The target was a bacterial ChrR-like cupin domain-containing protein: MQRVLILKELFDIAAHQDELSWEPFHPGVDIYRLYKDSESGAAAALLRYKPGASVPMHVHTGFEHIFVLSGSQTDENGEHQTGTLVINSPDTHHSVMSQAGCIVLAIWEKPVLLCQES

The starting design was a 69-residue minibinder: SEAMYRARLRKLMARDDELNALLREAEREGGRGSRREIRRLRRAIRRVRRGIRRVVDKLQEITGKLANI

Backbone model:
Amino acid sequence: MQRVLILKELFDIAAHQDELSWEPFHPGVDIYRLYKDSESGAAAALLRYKPGASVPMHVHTGFEHIFVLSGSQTDENGEHQTGTLVINSPDTHHSVMSQAGCIVLAIWEKPVLLCQES
Amino acid sequence: SEAMYRARLRKLMARDDELNALLREAEREGGRGSRREIRRLRRAIRRVRRGIRRVVDKLQEITGKLANI
């Protein structure tokens, strides 16, 4: 029997965020990993942006689903408020920022390629 | 070389941005002439994105690195 992961009260995640073991991901952005399949690179996580934080330009190698759970997140297509689902198709690129901060659920079919080498 | 493919990727992304801007303009205008232009732009975008896929595949082969967010 496969294990089930259950996250309750996602619509109220901002009130419960301190119960999670956040890890640094990028400056001003924390990650709480839900799963990562080492073979395919498929993954899901919660991402927490502090006010003013951003993620640099990257290319999607598979579909990326971003569901805004708290606050808002801005990309080249505009500002996306709580309750918005953004679906980024393979071979597209974007960068993302959050002026006021946000928490999103991110689901990747495959890893992303960062466009700048660090 | 990695540098060569990253430069190629930047050019393809810039072209993709340009084509998508033109597509948004054509969609705002509407009408019969706009439908033909929209079809042409969508085909060009698909070609650019296939090029992006090929370059990304090469970069993955060269570096062995991709990042999960």

The site spanned several target strands and loops. The binder's first helix lay against target M57, V59, H93 and C115, and its second against target D91, V59 and L113. Its C-terminal tail ran along target P111 to L114 and reached F25, K36 and W108. All structures and outcomes described here were computed, not measured, and may not reflect real binding.

In the first step, the E2→Y variant's predicted affinity decreased. Binder E2, in the first helix, had sat near the like charge of target E117, so removing it might have seemed helpful. The variant could not be placed reliably on the target, leaving the loss unexplained.

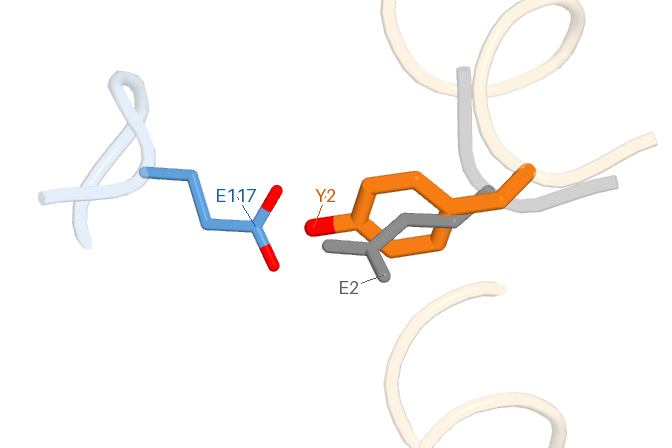
E2→Y near target E117, with the variant overlaid on the earlier pose, the old side chain gray, the new one orange and the target blue. Throughout, dashed lines are the polar contacts of just the one model drawn; the text follows the consensus of the predictions, so the two can differ.

Next came R6→I + A67→Q, and modelled affinity fell. Binder R6 had hydrogen-bonded to the backbone of target L114 and C115, which an isoleucine side chain cannot do, while A67 in the tail had rested on target L114. The new binding arrangement was uncertain, and neither substitution could be blamed alone.

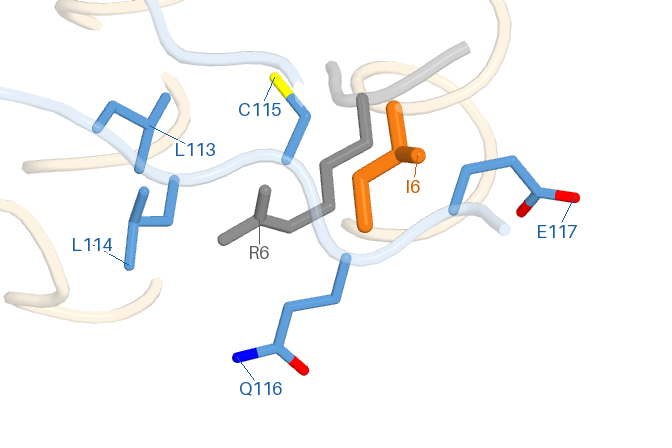
R6→I beside target L113 to E117.

With R53→D in place, predicted binding weakened. R53, in the binder's second helix, had formed a salt bridge with target D91. No dependable model of the complex emerged, but aspartate probably turned that attraction into repulsion.

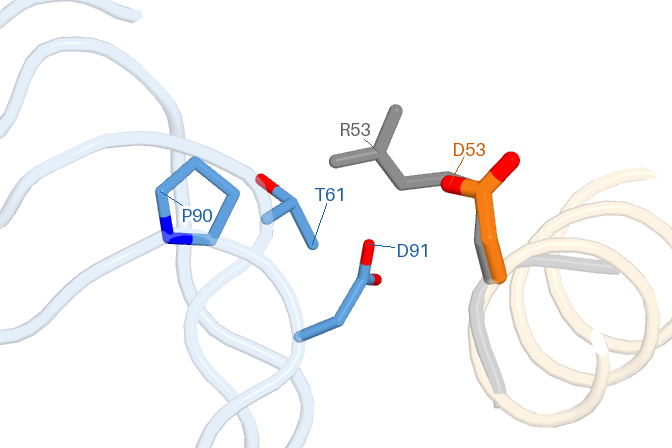
R53→D with target T61, P90 and D91.

The N68→Q variant's computed affinity was about the same. The tail asparagine had rested against target K36 and P111, whereas the longer glutamine only grazed target F25, R33 and K36. Extra length offered no evident advantage, and N68 stayed.

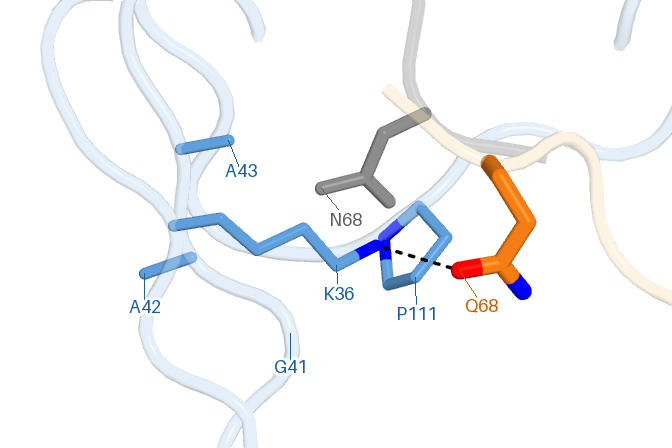
N68→Q near target K36, G41, A43 and P111.

When the binder received A67→M, expected affinity held steady. Methionine kept the backbone hydrogen bond to target V112 and the contact with L114, and added packing against target F25 and V112. More contact did not make a better design, so the starting sequence remained the working design.

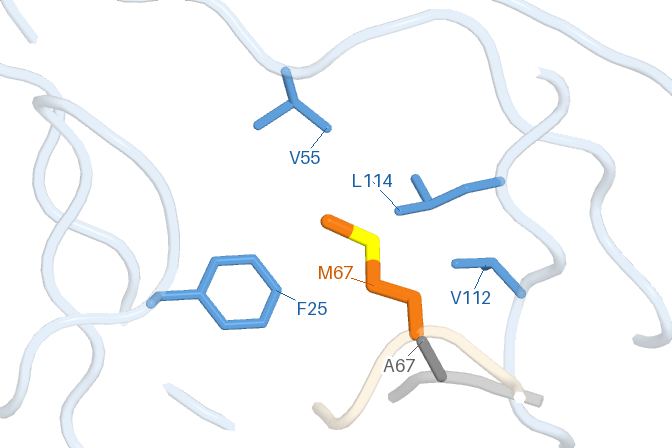
A67→M among target F25, V55, V112 and L114.

With L59→I in the second helix, predicted binding rose. Both isomers lay against target L113, so the contacts did not explain the gain, although branching closer to the backbone may have improved the fit. I59 entered the working design.

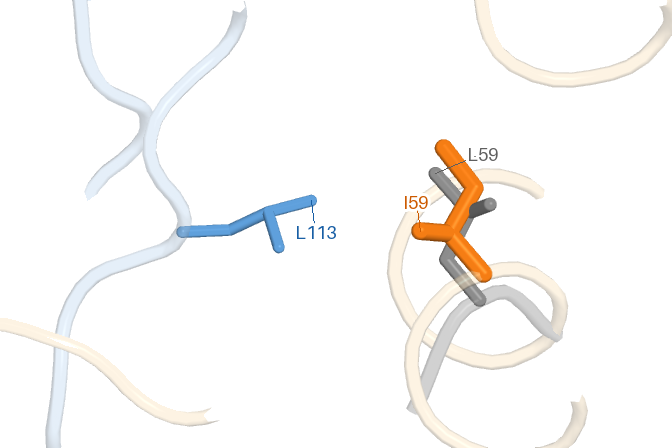
L59→I beside target L113.

The M13→F variant's modelled affinity decreased. Phenylalanine retained this first-helix position's contacts with target M57, H93 and C115 and added V59. However, binder L9 lost its hold on target V59, and binder R6 lost a salt bridge to target E117. The rigid ring may have displaced its neighbours.

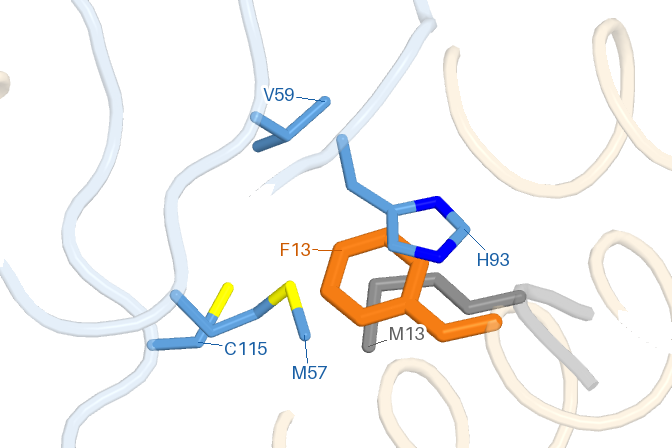
M13→F among target M57, V59, H93 and C115.

The tail was then modified by I69→R, and computed affinity fell. In the working design, the terminal isoleucine lay on target A43 and P111, but arginine found no lasting partner. A charged side chain seemed ill suited to those nonpolar surfaces.

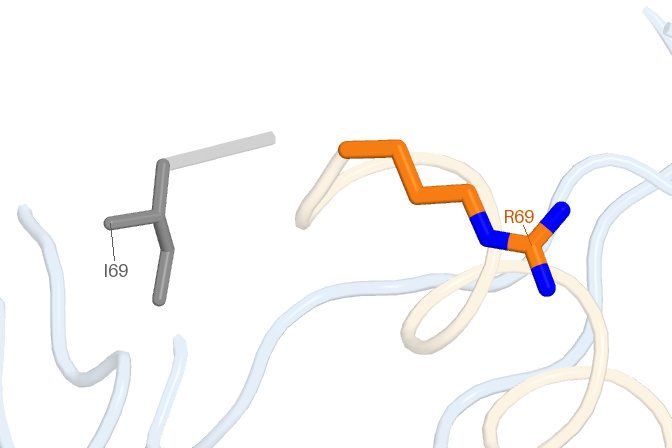
I69→R, with the earlier binder overlaid on the new pose.

With N68→Y in place, predicted binding rose sharply. Asparagine had only brushed the target in the working design. Tyrosine settled against target K36, G41, A43, W108 and P111 and hydrogen-bonded to the G41 backbone, while binder I69 gained contacts with target H26, V55 and H58. The broad ring probably anchored the tail, and Y68 was carried forward.

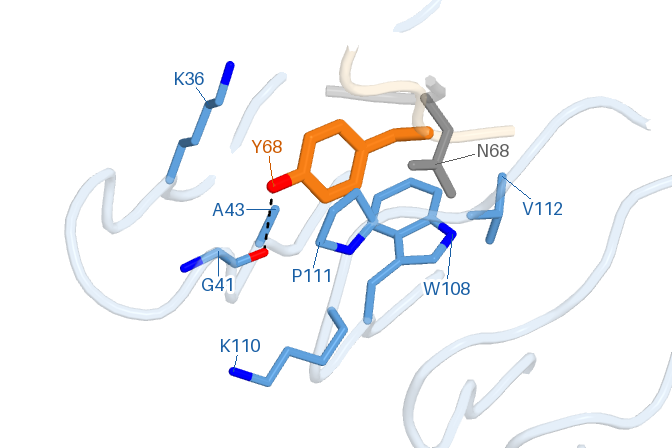
N68→Y among target K36, G41, A43, W108 and P111.

The R53→A + I69→K variant's expected affinity decreased greatly. Alanine gave up the salt bridge to target D91, and lysine kept none of isoleucine's packing against target H26, V55, H58, V112 and L114. Two regions were disturbed together, so their shares of the loss could not be separated.

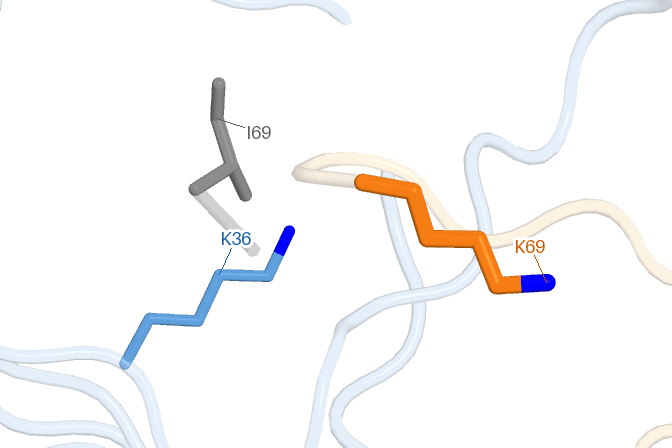
I69→K near target K36, with the earlier binder overlaid on the new pose.

The first helix was altered by R10→N + N20→M, and modelled affinity rose. Neither position touched the target consistently, before or after. Binder R24 gained a hydrogen bond to target N77, while binder M13 left target M57. The benefit was presumably indirect and could not be assigned to either substitution. Both joined the working design.

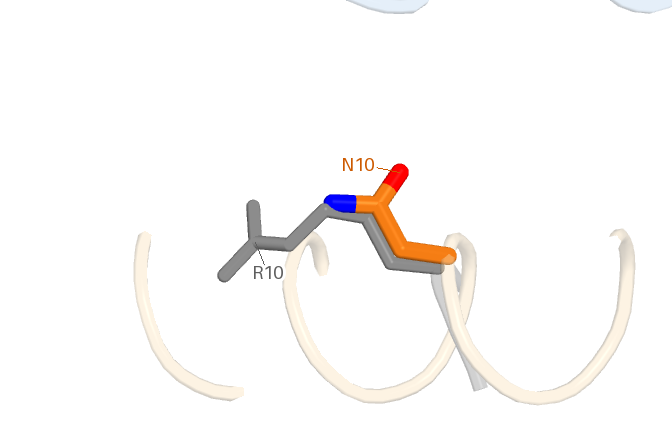
R10→N, with no target residue near enough to be drawn.

With R53→Q in place, computed binding fell. Glutamine still lay against target D91 but could not form the salt bridge. This suggested that arginine's positive charge mattered beyond simple contact.

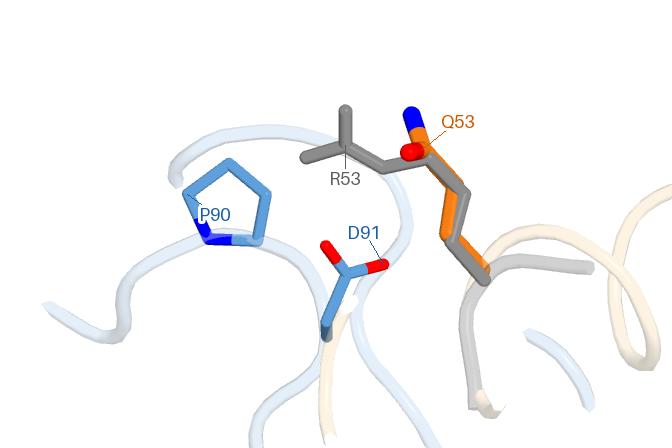
R53→Q beside target P90 and D91.

The I59→F variant's predicted affinity dropped steeply. Phenylalanine met target L113, just as leucine and isoleucine had, so the contacts again gave no clear reason. The order of the three suggested that shape mattered, with an aromatic ring perhaps too bulky.

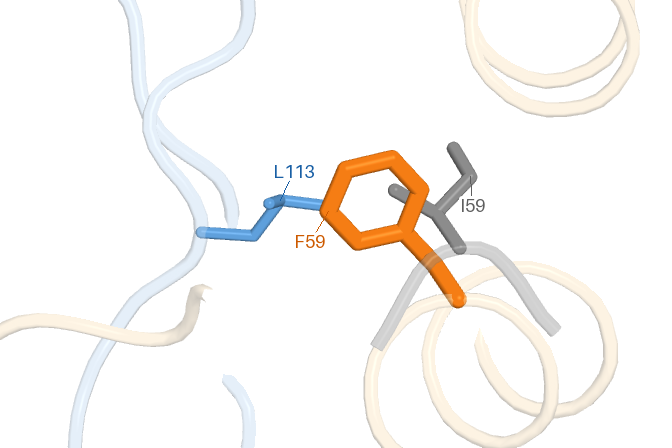
I59→F beside target L113.

When the tail received L66→Q, modelled affinity fell sharply. Leucine had packed against target P111, whereas glutamine only skimmed it and V112. Binder Y68 also shifted away from target K36. Leucine's nonpolar contact with the proline ring may have held the tail in position.

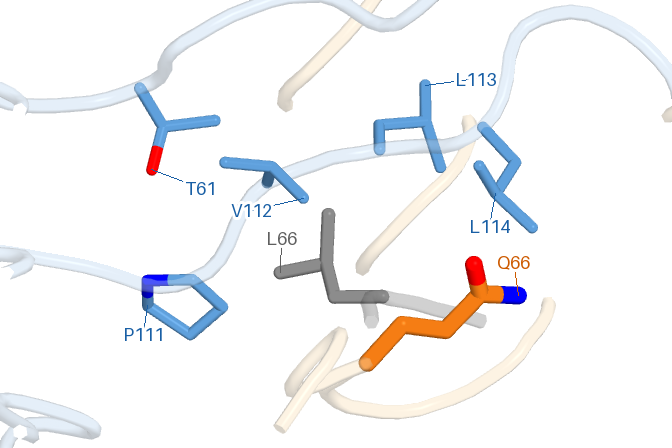
L66→Q near target T61 and P111 to L114.

With M13→H in place, expected binding was much weaker. Histidine kept the contact with target H93 but lost C115, and binder L9 again parted from target V59. Since both rings tried here had disturbed L9, the position appeared to suit methionine's flexible, nonpolar chain.

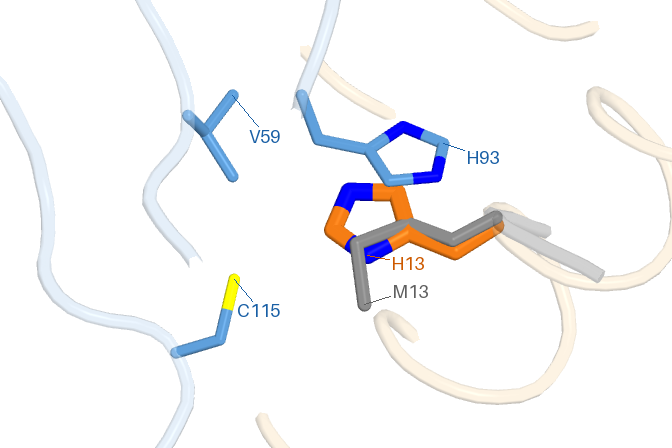
M13→H with target V59, H93 and C115.

The K11→L + Y68→N variant's computed affinity decreased. Binder position 11 made no lasting target contact in either form. Asparagine at 68 preserved the hydrogen bond to target G41 but lost packing on G41, A43 and W108. Removal of the ring was the likelier cause, though this step did not isolate it.

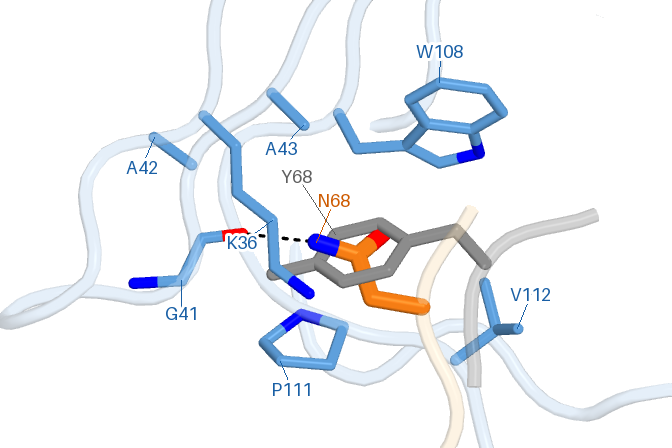
Y68→N among target K36, G41, A43, W108 and P111.

The first helix was modified by E29→R, and predicted affinity held roughly steady. Neither side chain engaged the target consistently, which probably explained why a charge reversal was tolerated. The working design kept E29.

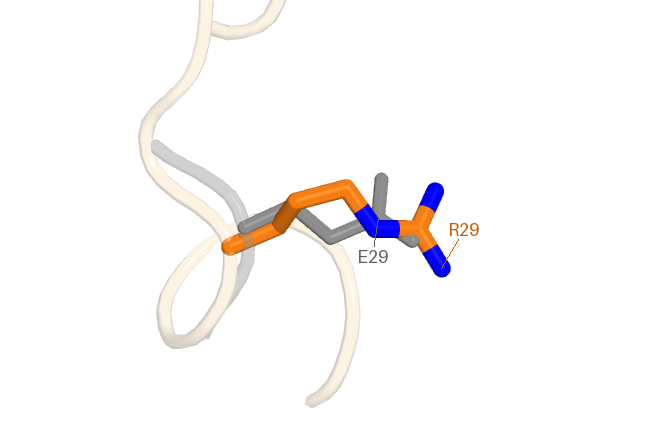
E29→R, with no target residue close enough to appear.

With I69→N in place, modelled binding fell. Asparagine merely grazed target W108, giving up isoleucine's packing and its backbone hydrogen bond to that residue. The side chains are similar in size, so the loss of nonpolar character seemed the more likely fault.

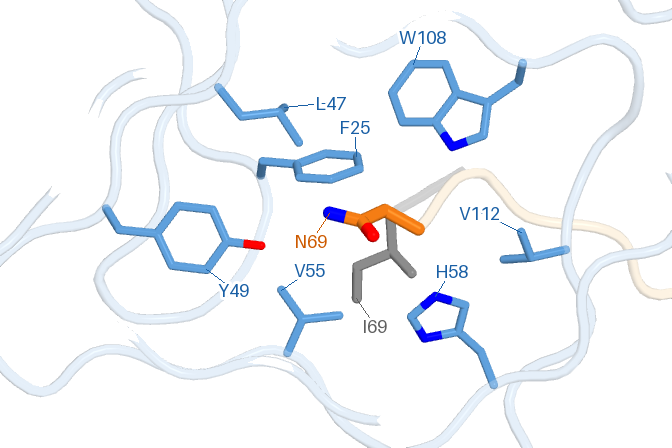
I69→N near target F25, V55, H58, W108 and V112.

The R49→N + Y68→H variant's expected affinity decreased. Binder R49, in the second helix, had lain against target D91 and T92, whereas asparagine scarcely reached D91. Histidine at 68 retained most of tyrosine's contacts, including the hydrogen bond to target G41, but missed target W108. Either substitution could have contributed.

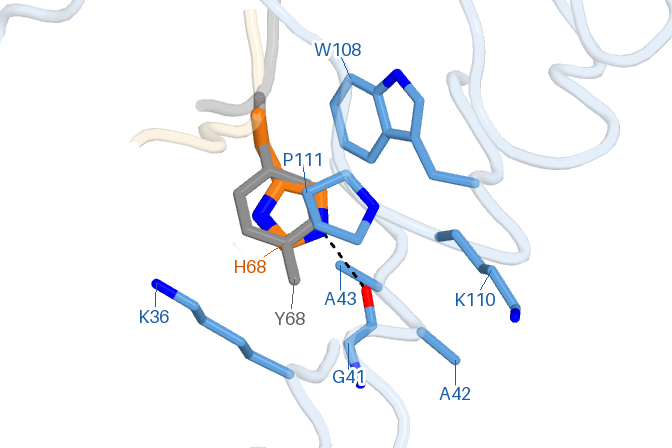
Y68→H among target K36, G41, A43, W108 and P111.

The best design overall carried R10→N + N20→M + L59→I + N68→Y. It had a confidently modelled interface and was predicted to bind far better than the start.

Its sequence was: SEAMYRARLNKLMARDDELMALLREAEREGGRGSRREIRRLRRAIRRVRRGIRRVVDKIQEITGKLAYI

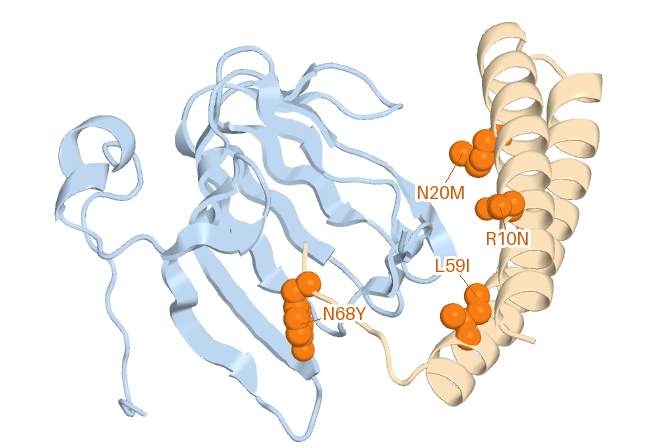
The final complex, with the target pale blue, the binder pale orange and side chains that differ from the start shown as orange spheres.

Against this target, the predictions favored a closely packed binder tail: leucine at 66 on target P111, tyrosine at 68 reaching target G41, A43 and W108, and nonpolar isoleucine at 69. Alanine sufficed at binder position 67, whose backbone bonded to target V112. In the helices, they favored flexible methionine at 13 against target H93 and C115, positively charged arginine at 53 opposite target D91, and compact, branched isoleucine at 59 on target L113. Keeping binder R6 and R49 and adopting N10 with M20 were also favored, though only paired substitutions supported those choices. The predictions argued against rings at binder positions 13 and 59, neutral or acidic residues at 53, polar or charged replacements at 66 and 69, and smaller side chains at 68.